The binder covers a surface of a DUF1797 domain-containing protein from an unclassified Lactobacillus, where an acidic helix runs beside an exposed strand, with aromatic and aliphatic side chains among the charges. The binder is a nanobody, and numbering is sequential along each chain, with no antibody numbering scheme applied. All structures and outcomes here are computed predictions about the interface, and none is measured.

Target sequence: MKSELEGIIKRLIAMQDGSGDIKSRHFEKDGKDLAKVTYDEDNKIFQVDEIVSGESYKFDNIDLVAIEIYDILGA

Starting nanobody: QVQLVESGGGLVQAGGSLRLSCTASGRAKLRHIAAWFRQAPGKEREFLATVVGLGGRTYYMDSVKGRFTISRDKGKNTVYLQMDSLKPEDTAVYYCTAYLRGSDGQYYWGQGTQVTVSS

Co-folded model of the target and the binder:
């Protein structure tokens, strides 16, 4: 059984690798927009915006970003 | 001062088991997210497993699924990694990371504990 986390990681990798491509992505569950992730290519930092709480987090580790999104989507 | 301390590493024969512990000390308490990573010599750090949410939802990478089990004990402010059916390929320094209450949204890392699996 493929997990939701594996899918999250693949989408984040695509953000890192895209030159001139999408700089932000939204993560939804059950039709609700729950998280927005932005990648800063210059500093190699992801920013996670949790939509419901309004809180923001920054990470330079893609696995931690994925874990954070996974937690948000399972709330 | 906030610290994460890993313990339980050591030398074990292939097929054996070890249980790693990671305890948060100081004023901070474990929140709902913790994870285990490892780093073998000359390789990049590898994510292994995480536990998230109040209900303790878990996820495992395929390389360890079925052999490793992550758990946490909030009463002891500790997260564990039970490692069974160990292989020489599991030889690495194991790190825990955790989201600590009072950390203002920062993950903390331990210093690492060495696991060596001999054939």
């Amino acid at each position: 059984m493929k997990s939701e986390l594996e899918g999250i990681i693949k989408r984040l990798i695509a953000m890192q690798d895209g030159s001139g491509d999408i700089k932000s992505r939204h993560f939804e569950k059950d039709g609700k927009d729950l998280a927005k992730v932005t990648y800063d290519e210059d500093n190699k930092i992801f920013q996670v915006d949790e939509i419901v709480s309004g809180e923001s987090y920054k990470f330079d580790n893609i696995d931690l970003v994925a874990i954070e999104i996974y937690d948000i989507l399972g709330a | 001062q906030v610290q994460l301390v890993e313990s339980g590493g050591g030398l074990v024969q292939a097929g054996g088991s070890l249980r790693l512990s990671c305890t948060a000390s100081g004023r901070a308490k474990l929140r709902h997210i913790a994870a285990w990573f490892r780093q073998a010599p000359g390789k990049e750090r590898e994510f292994l497993a995480t536990v998230v949410g109040l209900g303790g939802r878990t996820y495992y990478m395929d390389s360890v699924k079925g052999r490793f089990t992550i758990s946490r004990d909030k009463g002891k402010n500790t997260v564990y990694l039970q490692m069974d059916s160990l292989k020489p390929e599991d030889t690495a320094v194991y790190y825990c990371t955790a989201y600590l209450r009072g950390s203002d949204g920062q993950y903390y890392w331990g210093q690492g504990t060495q696991v060596t699996v001999s054939s």

At the start, the binder's framework residues Phe37, Phe47 and Trp109 lie against the target helix around Asp63, Leu64 and Ile67. CDR1 and CDR2 meet target Asp71, with CDR2 also covering Tyr70, while CDR3 reaches target Tyr57 and Phe59. Each round edits the current lead and is compared with it.

## Round 1: A35S/T50D/Y107R

When A35S/T50D/Y107R is introduced into the starting design, predicted binding is greatly weakened, and no reliable pose emerges. In the binder, Ala35 grazes target Ile67 and Thr50 rests on it, while Tyr107 covers target Phe59 and Leu64 and hydrogen-bonds to Glu68. Adding polar and charged groups to this hydrophobic patch probably carries a desolvation cost.

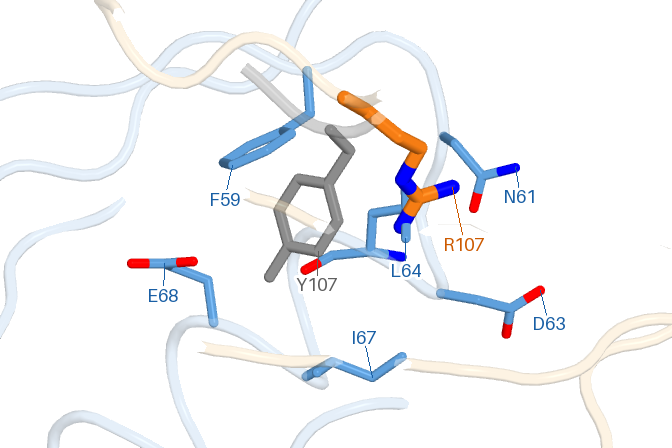
Y107R, laid onto the earlier pose near target Phe59, Leu64 and Glu68, with the old side chain gray, the new one orange and target residues blue. Dashes in these pictures mark polar contacts in a single prediction; the description keeps to bonds found in a majority of the models.

## Round 2: A35L/Y99W

A35L/Y99W is predicted to make the nanobody bind worse, with its placement uncertain. Both edits add bulk, in CDR1 beside target Ile67 and in CDR3 where the binder's Tyr99 lies on target Tyr57. Crowding is plausible, but there is no dependable structure to confirm it.

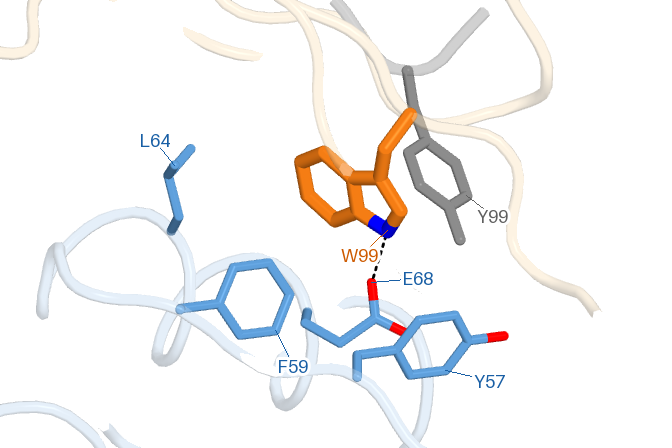
Y99W with target Tyr57, Phe59, Leu64 and Glu68.

## Round 3: Q106Y/Y107I

In the Q106Y/Y107I variant, predicted recognition of the target is better. In CDR3, Gln106 has no steady contact, whereas Tyr106 lies against target Ile45 and Lys58, a surface that suits a flat ring. Ile107 keeps target Phe59 but gives up Leu64 and Glu68, and the binder's Arg31 now forms a salt bridge with that glutamate. The wider coverage may outweigh the losses. This becomes the current lead.

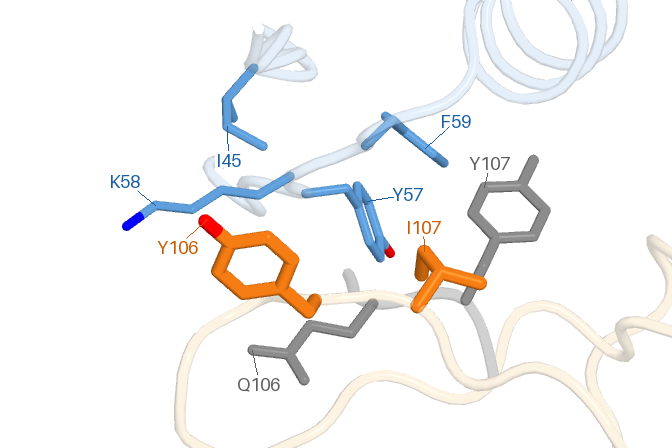
Y107I/Q106Y with target Ile45, Tyr57, Lys58 and Phe59, the old binder laid onto the new pose.

## Round 4: T97W/R101Y/I107D

With T97W/R101Y/I107D in the current lead, modelled binding falls sharply and the complex cannot be placed with confidence. These CDR3 edits put a large ring beside target Leu64, remove a salt bridge to target Glu55, and set a carboxylate where isoleucine meets target Phe59. Any of these could be costly on an acidic, partly hydrophobic face.

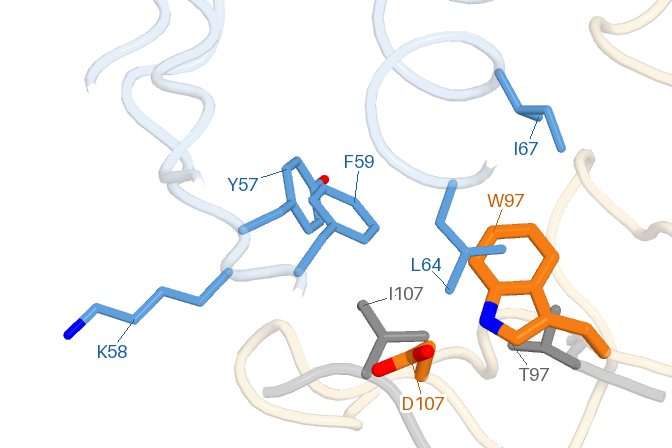
I107D/T97W with target Lys58, Phe59, Leu64 and Ile67.

## Round 5: R57Y/Y59L

R57Y/Y59L makes the nanobody a much poorer binder in the prediction, with no trustworthy pose. In the lead's CDR2, Arg57 rests on target Tyr70 and hydrogen-bonds to its backbone, and the binder's Tyr59 touches target Leu5. Losing arginine's long, positive side chain and tyrosine's ring may loosen this end of the interface.

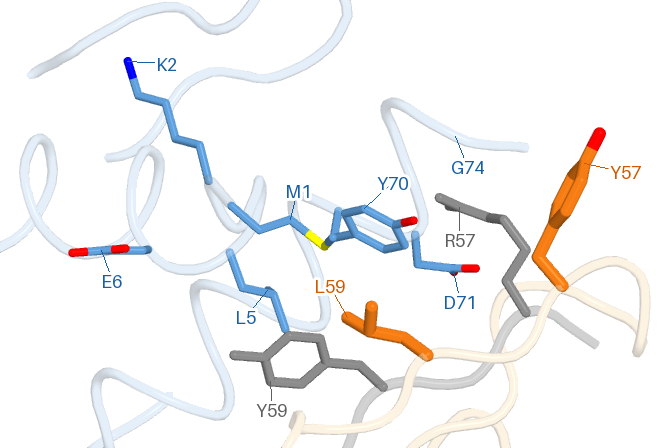
Y59L/R57Y with target Leu5, Tyr70 and Asp71.

## Round 6: V52I/G105N/I107N

For V52I/G105N/I107N, computed recognition is far better, and the pose shifts. The binder's Asn107 lies on target Phe59 and Leu64 and hydrogen-bonds to both the backbone and side chain of Asp60, which isoleucine's side chain cannot do. Ile52 trades target Tyr70 for Glu68 and keeps Asp71, while the binder's His32 gains target Tyr57 and Glu68.

Asn105 only brushes target Lys58, losing glycine's backbone hydrogen bond. The Asp60 bonds are an attractive explanation for the gain, though no edit is isolated. All three are carried forward.

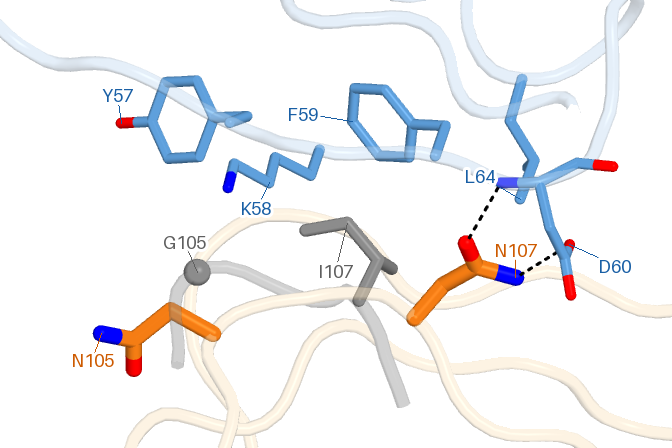
I107N/G105N with target Lys58, Phe59, Asp60 and Leu64.

## Round 7: Y59W/Y106F

Introducing Y59W/Y106F weakens predicted binding. In the shifted pose, the binder's Tyr59 touches target Met1 and Tyr70 and hydrogen-bonds to Asp71. Tryptophan instead sits on target Met1, Lys2 and Leu5. Phe106 spreads over target Ile45, Lys58, Phe59 and Asp60, but that extra packing apparently does not repay the lost hold on the helix.

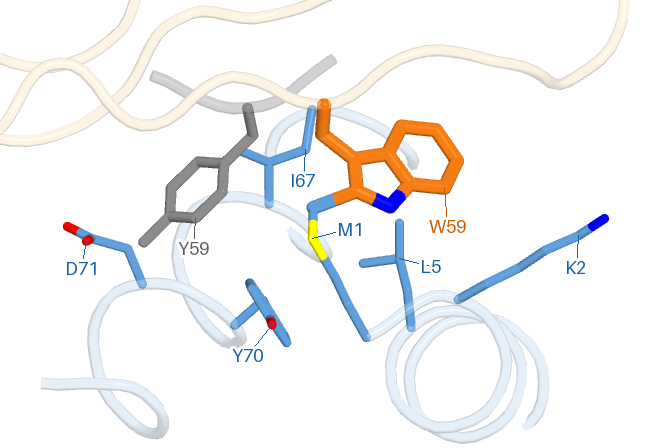
Y59W with target Met1, Lys2, Leu5, Tyr70 and Asp71.

## Round 8: R57N/R101V/N107I

R57N/R101V/N107I is expected to make the nanobody bind far worse. The binder's Asn57 offers target Asp71 a neutral hydrogen bond in place of a salt bridge, and position 101 has no steady contact before or after. Ile107 keeps target Phe59 but loses Leu64 and the bonds to Asp60. This fits a role for Asn107, although the lost charges could matter too.

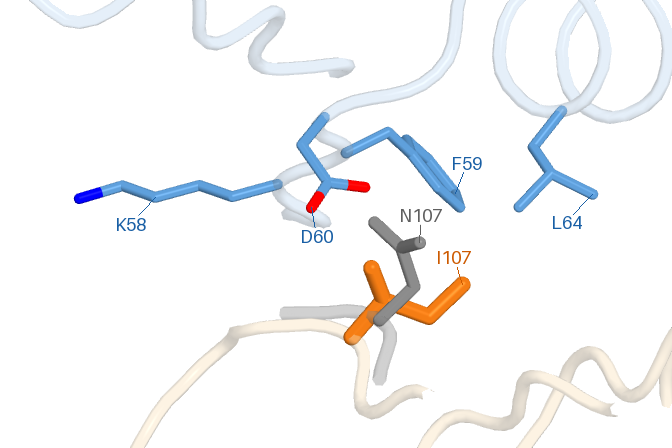
N107I with target Lys58, Phe59, Asp60 and Leu64.

## Round 9: R57G/Y59R/Y106N

In the R57G/Y59R/Y106N variant, predicted recognition is far poorer and the binding position is unresolved. The edits remove the arginine paired with target Asp71, the ring on target Tyr70 and the ring on target Lys58. A new arginine near the acidic helix does not appear to make up for them.

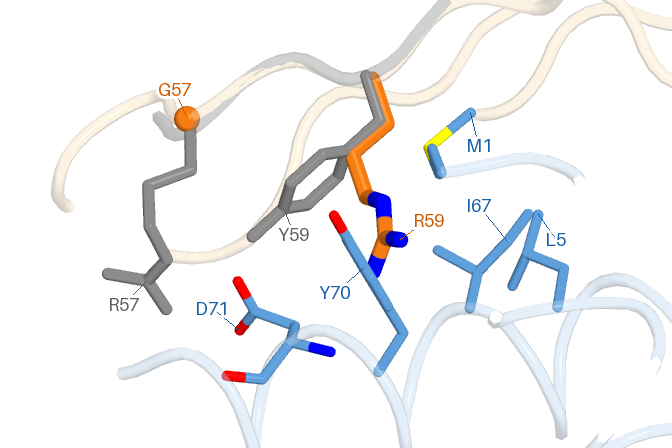
Y59R/R57G, laid onto the earlier pose near target Met1, Tyr70 and Asp71.

## Round 10: I33T/Y59F

When I33T/Y59F enters the current lead, computed binding is much weaker. In CDR1, Ile33 rests on target Phe59, but the smaller, polar threonine merely grazes Glu68. The binder's Phe59 keeps target Tyr70 but leaves Met1 and, lacking a hydroxyl, cannot bond to Asp71. Both losses probably contribute.

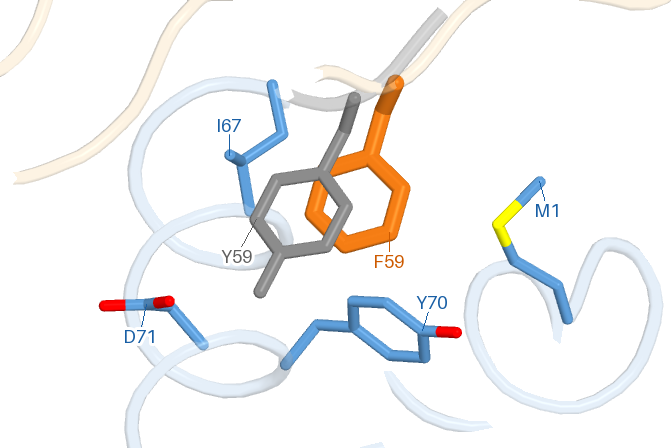
Y59F with target Met1, Ile67, Tyr70 and Asp71.

## Round 11: L54S/Y99I

L54S/Y99I makes the nanobody bind better in the model. Position 54 in CDR2 has no steady contact either way, and Ile99 meets the same target Tyr57 and Phe59 as the tyrosine it replaces. Nearby, the binder's Asn105 gains packing on target Tyr57 and a backbone hydrogen bond with Lys58, and Arg31 hydrogen-bonds to target Tyr57. The compact isoleucine may let CDR3 settle against the strand, though serine's part is unknown. The pair joins the current lead.

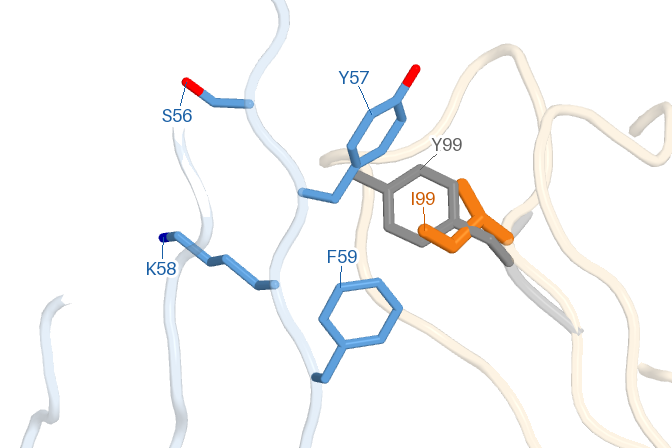
Y99I with target Ser56, Tyr57, Lys58 and Phe59.

## Round 12: H32S/Y106N

With H32S/Y106N, predicted recognition is much poorer. The binder's His32 spans target Tyr57 and Glu68 and hydrogen-bonds to the latter, which serine scarcely reaches. Tyr106 by now covers target Ile45, Lys58 and Asp60, with a hydrogen bond to Asp60, and asparagine retains only Lys58. Both replacements stay polar, so the likely shortfall is reach and ring surface.

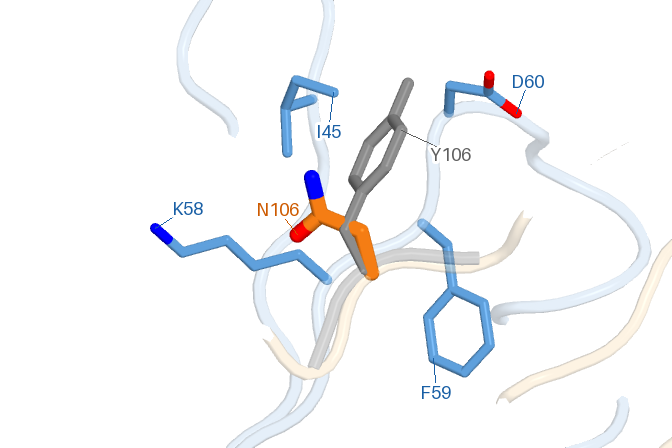
Y106N with target Ile45, Lys58, Phe59 and Asp60.

## Round 13: R31S/I52T/I99F

Adding R31S/I52T/I99F to the current lead reduces modelled binding. The binder's Ser31 loses arginine's salt bridge to target Glu55 and hydrogen bond to Tyr57, and Thr52 keeps target Asp71 but leaves Glu68. Phe99 adds target Lys58, yet the binder's Ile33 comes off target Phe59, perhaps displaced by the ring.

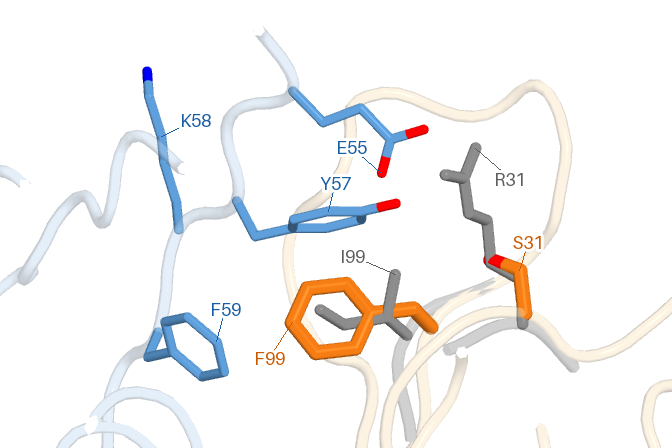
I99F/R31S with target Glu55, Tyr57, Lys58 and Phe59.

## Round 14: R31T/I33M

R31T/I33M is predicted to leave the nanobody binding about as well as before. The binder's Thr31 gives up target Glu55 and Tyr57, while the flexible Met33 extends from target Phe59 to Leu64 and Glu68. Either the added packing offsets the lost salt bridge, or that bridge is worth little. The current lead stays.

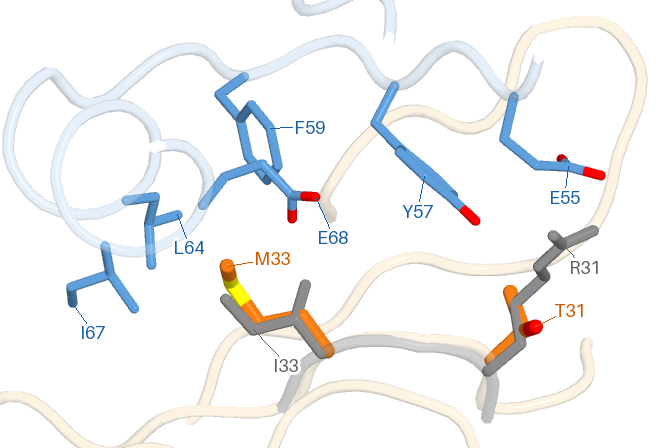
I33M/R31T with target Glu55, Tyr57, Phe59, Leu64 and Glu68.

## Round 15: R31S/H32R/I99L

In the R31S/H32R/I99L variant, computed recognition is poorer. The binder's Ser31 has no steady contact, Leu99 keeps isoleucine's partners, and Arg32 forms salt bridges with target Glu68 and Asp71. Meanwhile the binder's Tyr59 loses its hydrogen bond to Asp71, so the new arginine may be competing for an acid that is already well paired.

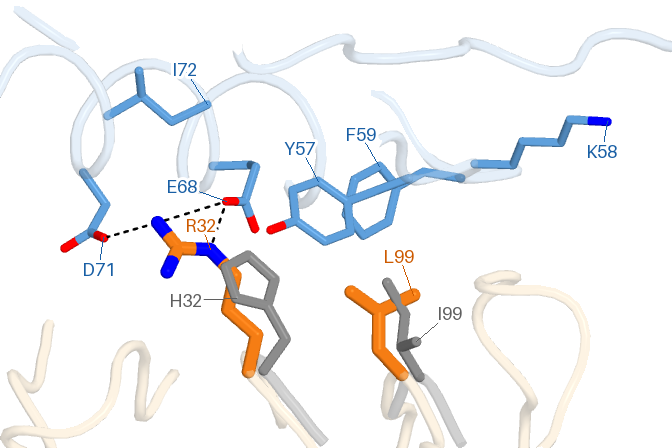
H32R/I99L with target Tyr57, Phe59, Glu68 and Asp71.

## Round 16: I52R/I99F/N105L

Once I52R/I99F/N105L is introduced, predicted binding is weakened. The binder's Arg52 forms salt bridges with target Glu68 and Asp71, and again its Tyr59 loses the Asp71 bond. Phe99 reaches target Lys58 while Ile33 leaves target Phe59, as in round 13. Leu105 keeps the backbone pairing with target Lys58 but loses the hydrogen bond to the backbone of Ser56. The new salt bridges seem not to cover these costs.

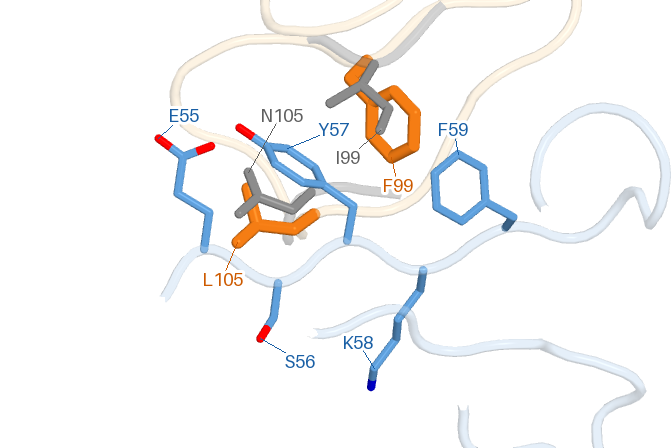
N105L/I99F with target Ser56, Tyr57, Lys58 and Phe59.

## Round 17: H32L/I33K/I99W

H32L/I33K/I99W makes the nanobody bind worse in the prediction, and the pose moves. The binder's Leu32 loses histidine's contacts, and Lys33 leaves target Phe59 for salt bridges with Glu68 and Asp71. Trp99 extends to target Leu64, Ile67 and Glu68, while the binder's Arg31 lets go of target Glu55 and Tyr57. These gains appear to come at the expense of CDR1's hold on the strand.

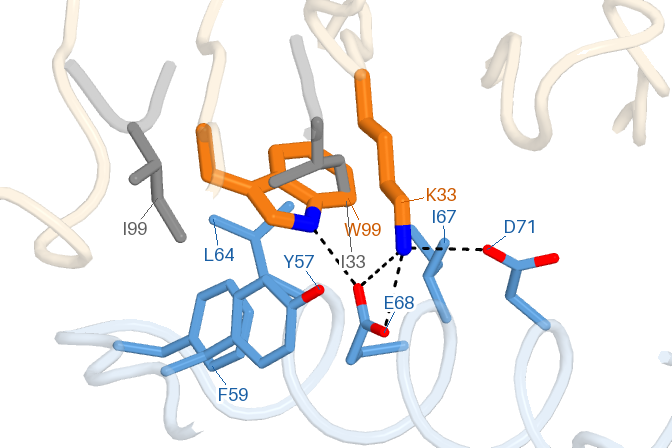
I99W/I33K with target Tyr57, Phe59, Leu64, Glu68 and Asp71.

## Round 18: T97V/I99N

For T97V/I99N, modelled recognition is poorer. The binder's Val97 touches target Leu64 just as threonine does. Asn99 keeps target Tyr57 but loses Phe59, and the binder's Tyr106 and Trp109 lose contacts with target Asp60. A small amide probably fills the space by these aromatic rings less well than isoleucine.

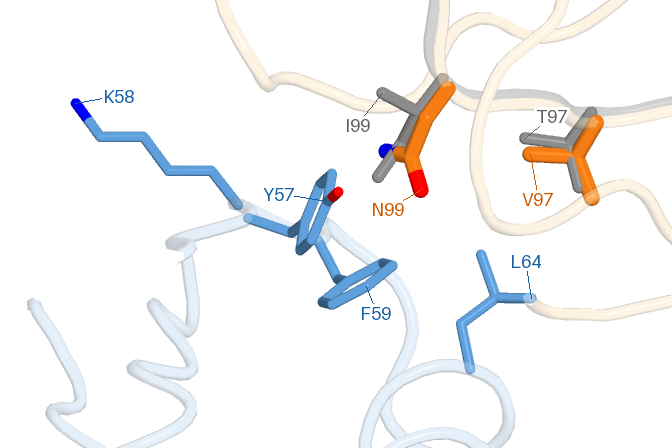
I99N/T97V with target Tyr57, Phe59 and Leu64.

## The best design

The round 11 design, carrying V52I/L54S/Y99I/G105N/Q106Y/Y107N, is the best overall. It is predicted to bind far better than the start, with a confidently modelled interface.

Final nanobody: QVQLVESGGGLVQAGGSLRLSCTASGRAKLRHIAAWFRQAPGKEREFLATVIGSGGRTYYMDSVKGRFTISRDKGKNTVYLQMDSLKPEDTAVYYCTAILRGSDNYNYWGQGTQVTVSS

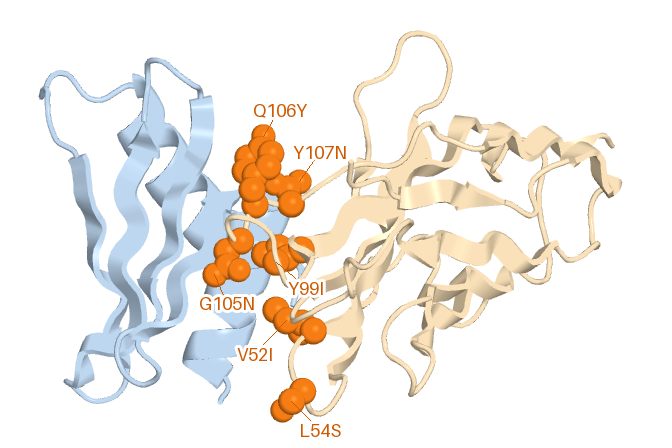
The whole final complex, with the target pale blue, the binder pale orange and side chains that differ from the start as orange spheres.

## What this target wants

Every round combines edits, so preferences at single positions are inferences. The predictions favor a largely hydrophobic center, with binder Phe37, Phe47, Thr50 and Thr97 over target Leu64 and Ile67. Target Phe59 suits isoleucine or methionine at binder position 33, and isoleucine is the favored choice at 99, against target Tyr57 and Phe59.

Around that center, they favor side chains that both pack and hydrogen-bond. In CDR3, Asn105 follows the target strand, Tyr106 covers target Ile45 and Lys58, and Tyr106, Asn107 and framework Trp109 bond to target Asp60. Along the helix, binder His32 and Ile52 meet target Glu68, while binder Arg57 and Tyr59 hold target Asp71. The binder's Arg31 appears more negotiable.

The predictions argue against charges at binder positions 50 and 107, small polar replacements at 32, 33, 99 or 106, and giving up Arg57 or Tyr59. Despite the target's acidity, designs with extra positive residues aimed at its Glu68 and Asp71 fare worse, so a new salt bridge is a poor reason to disturb the packing and hydrogen bonds already there.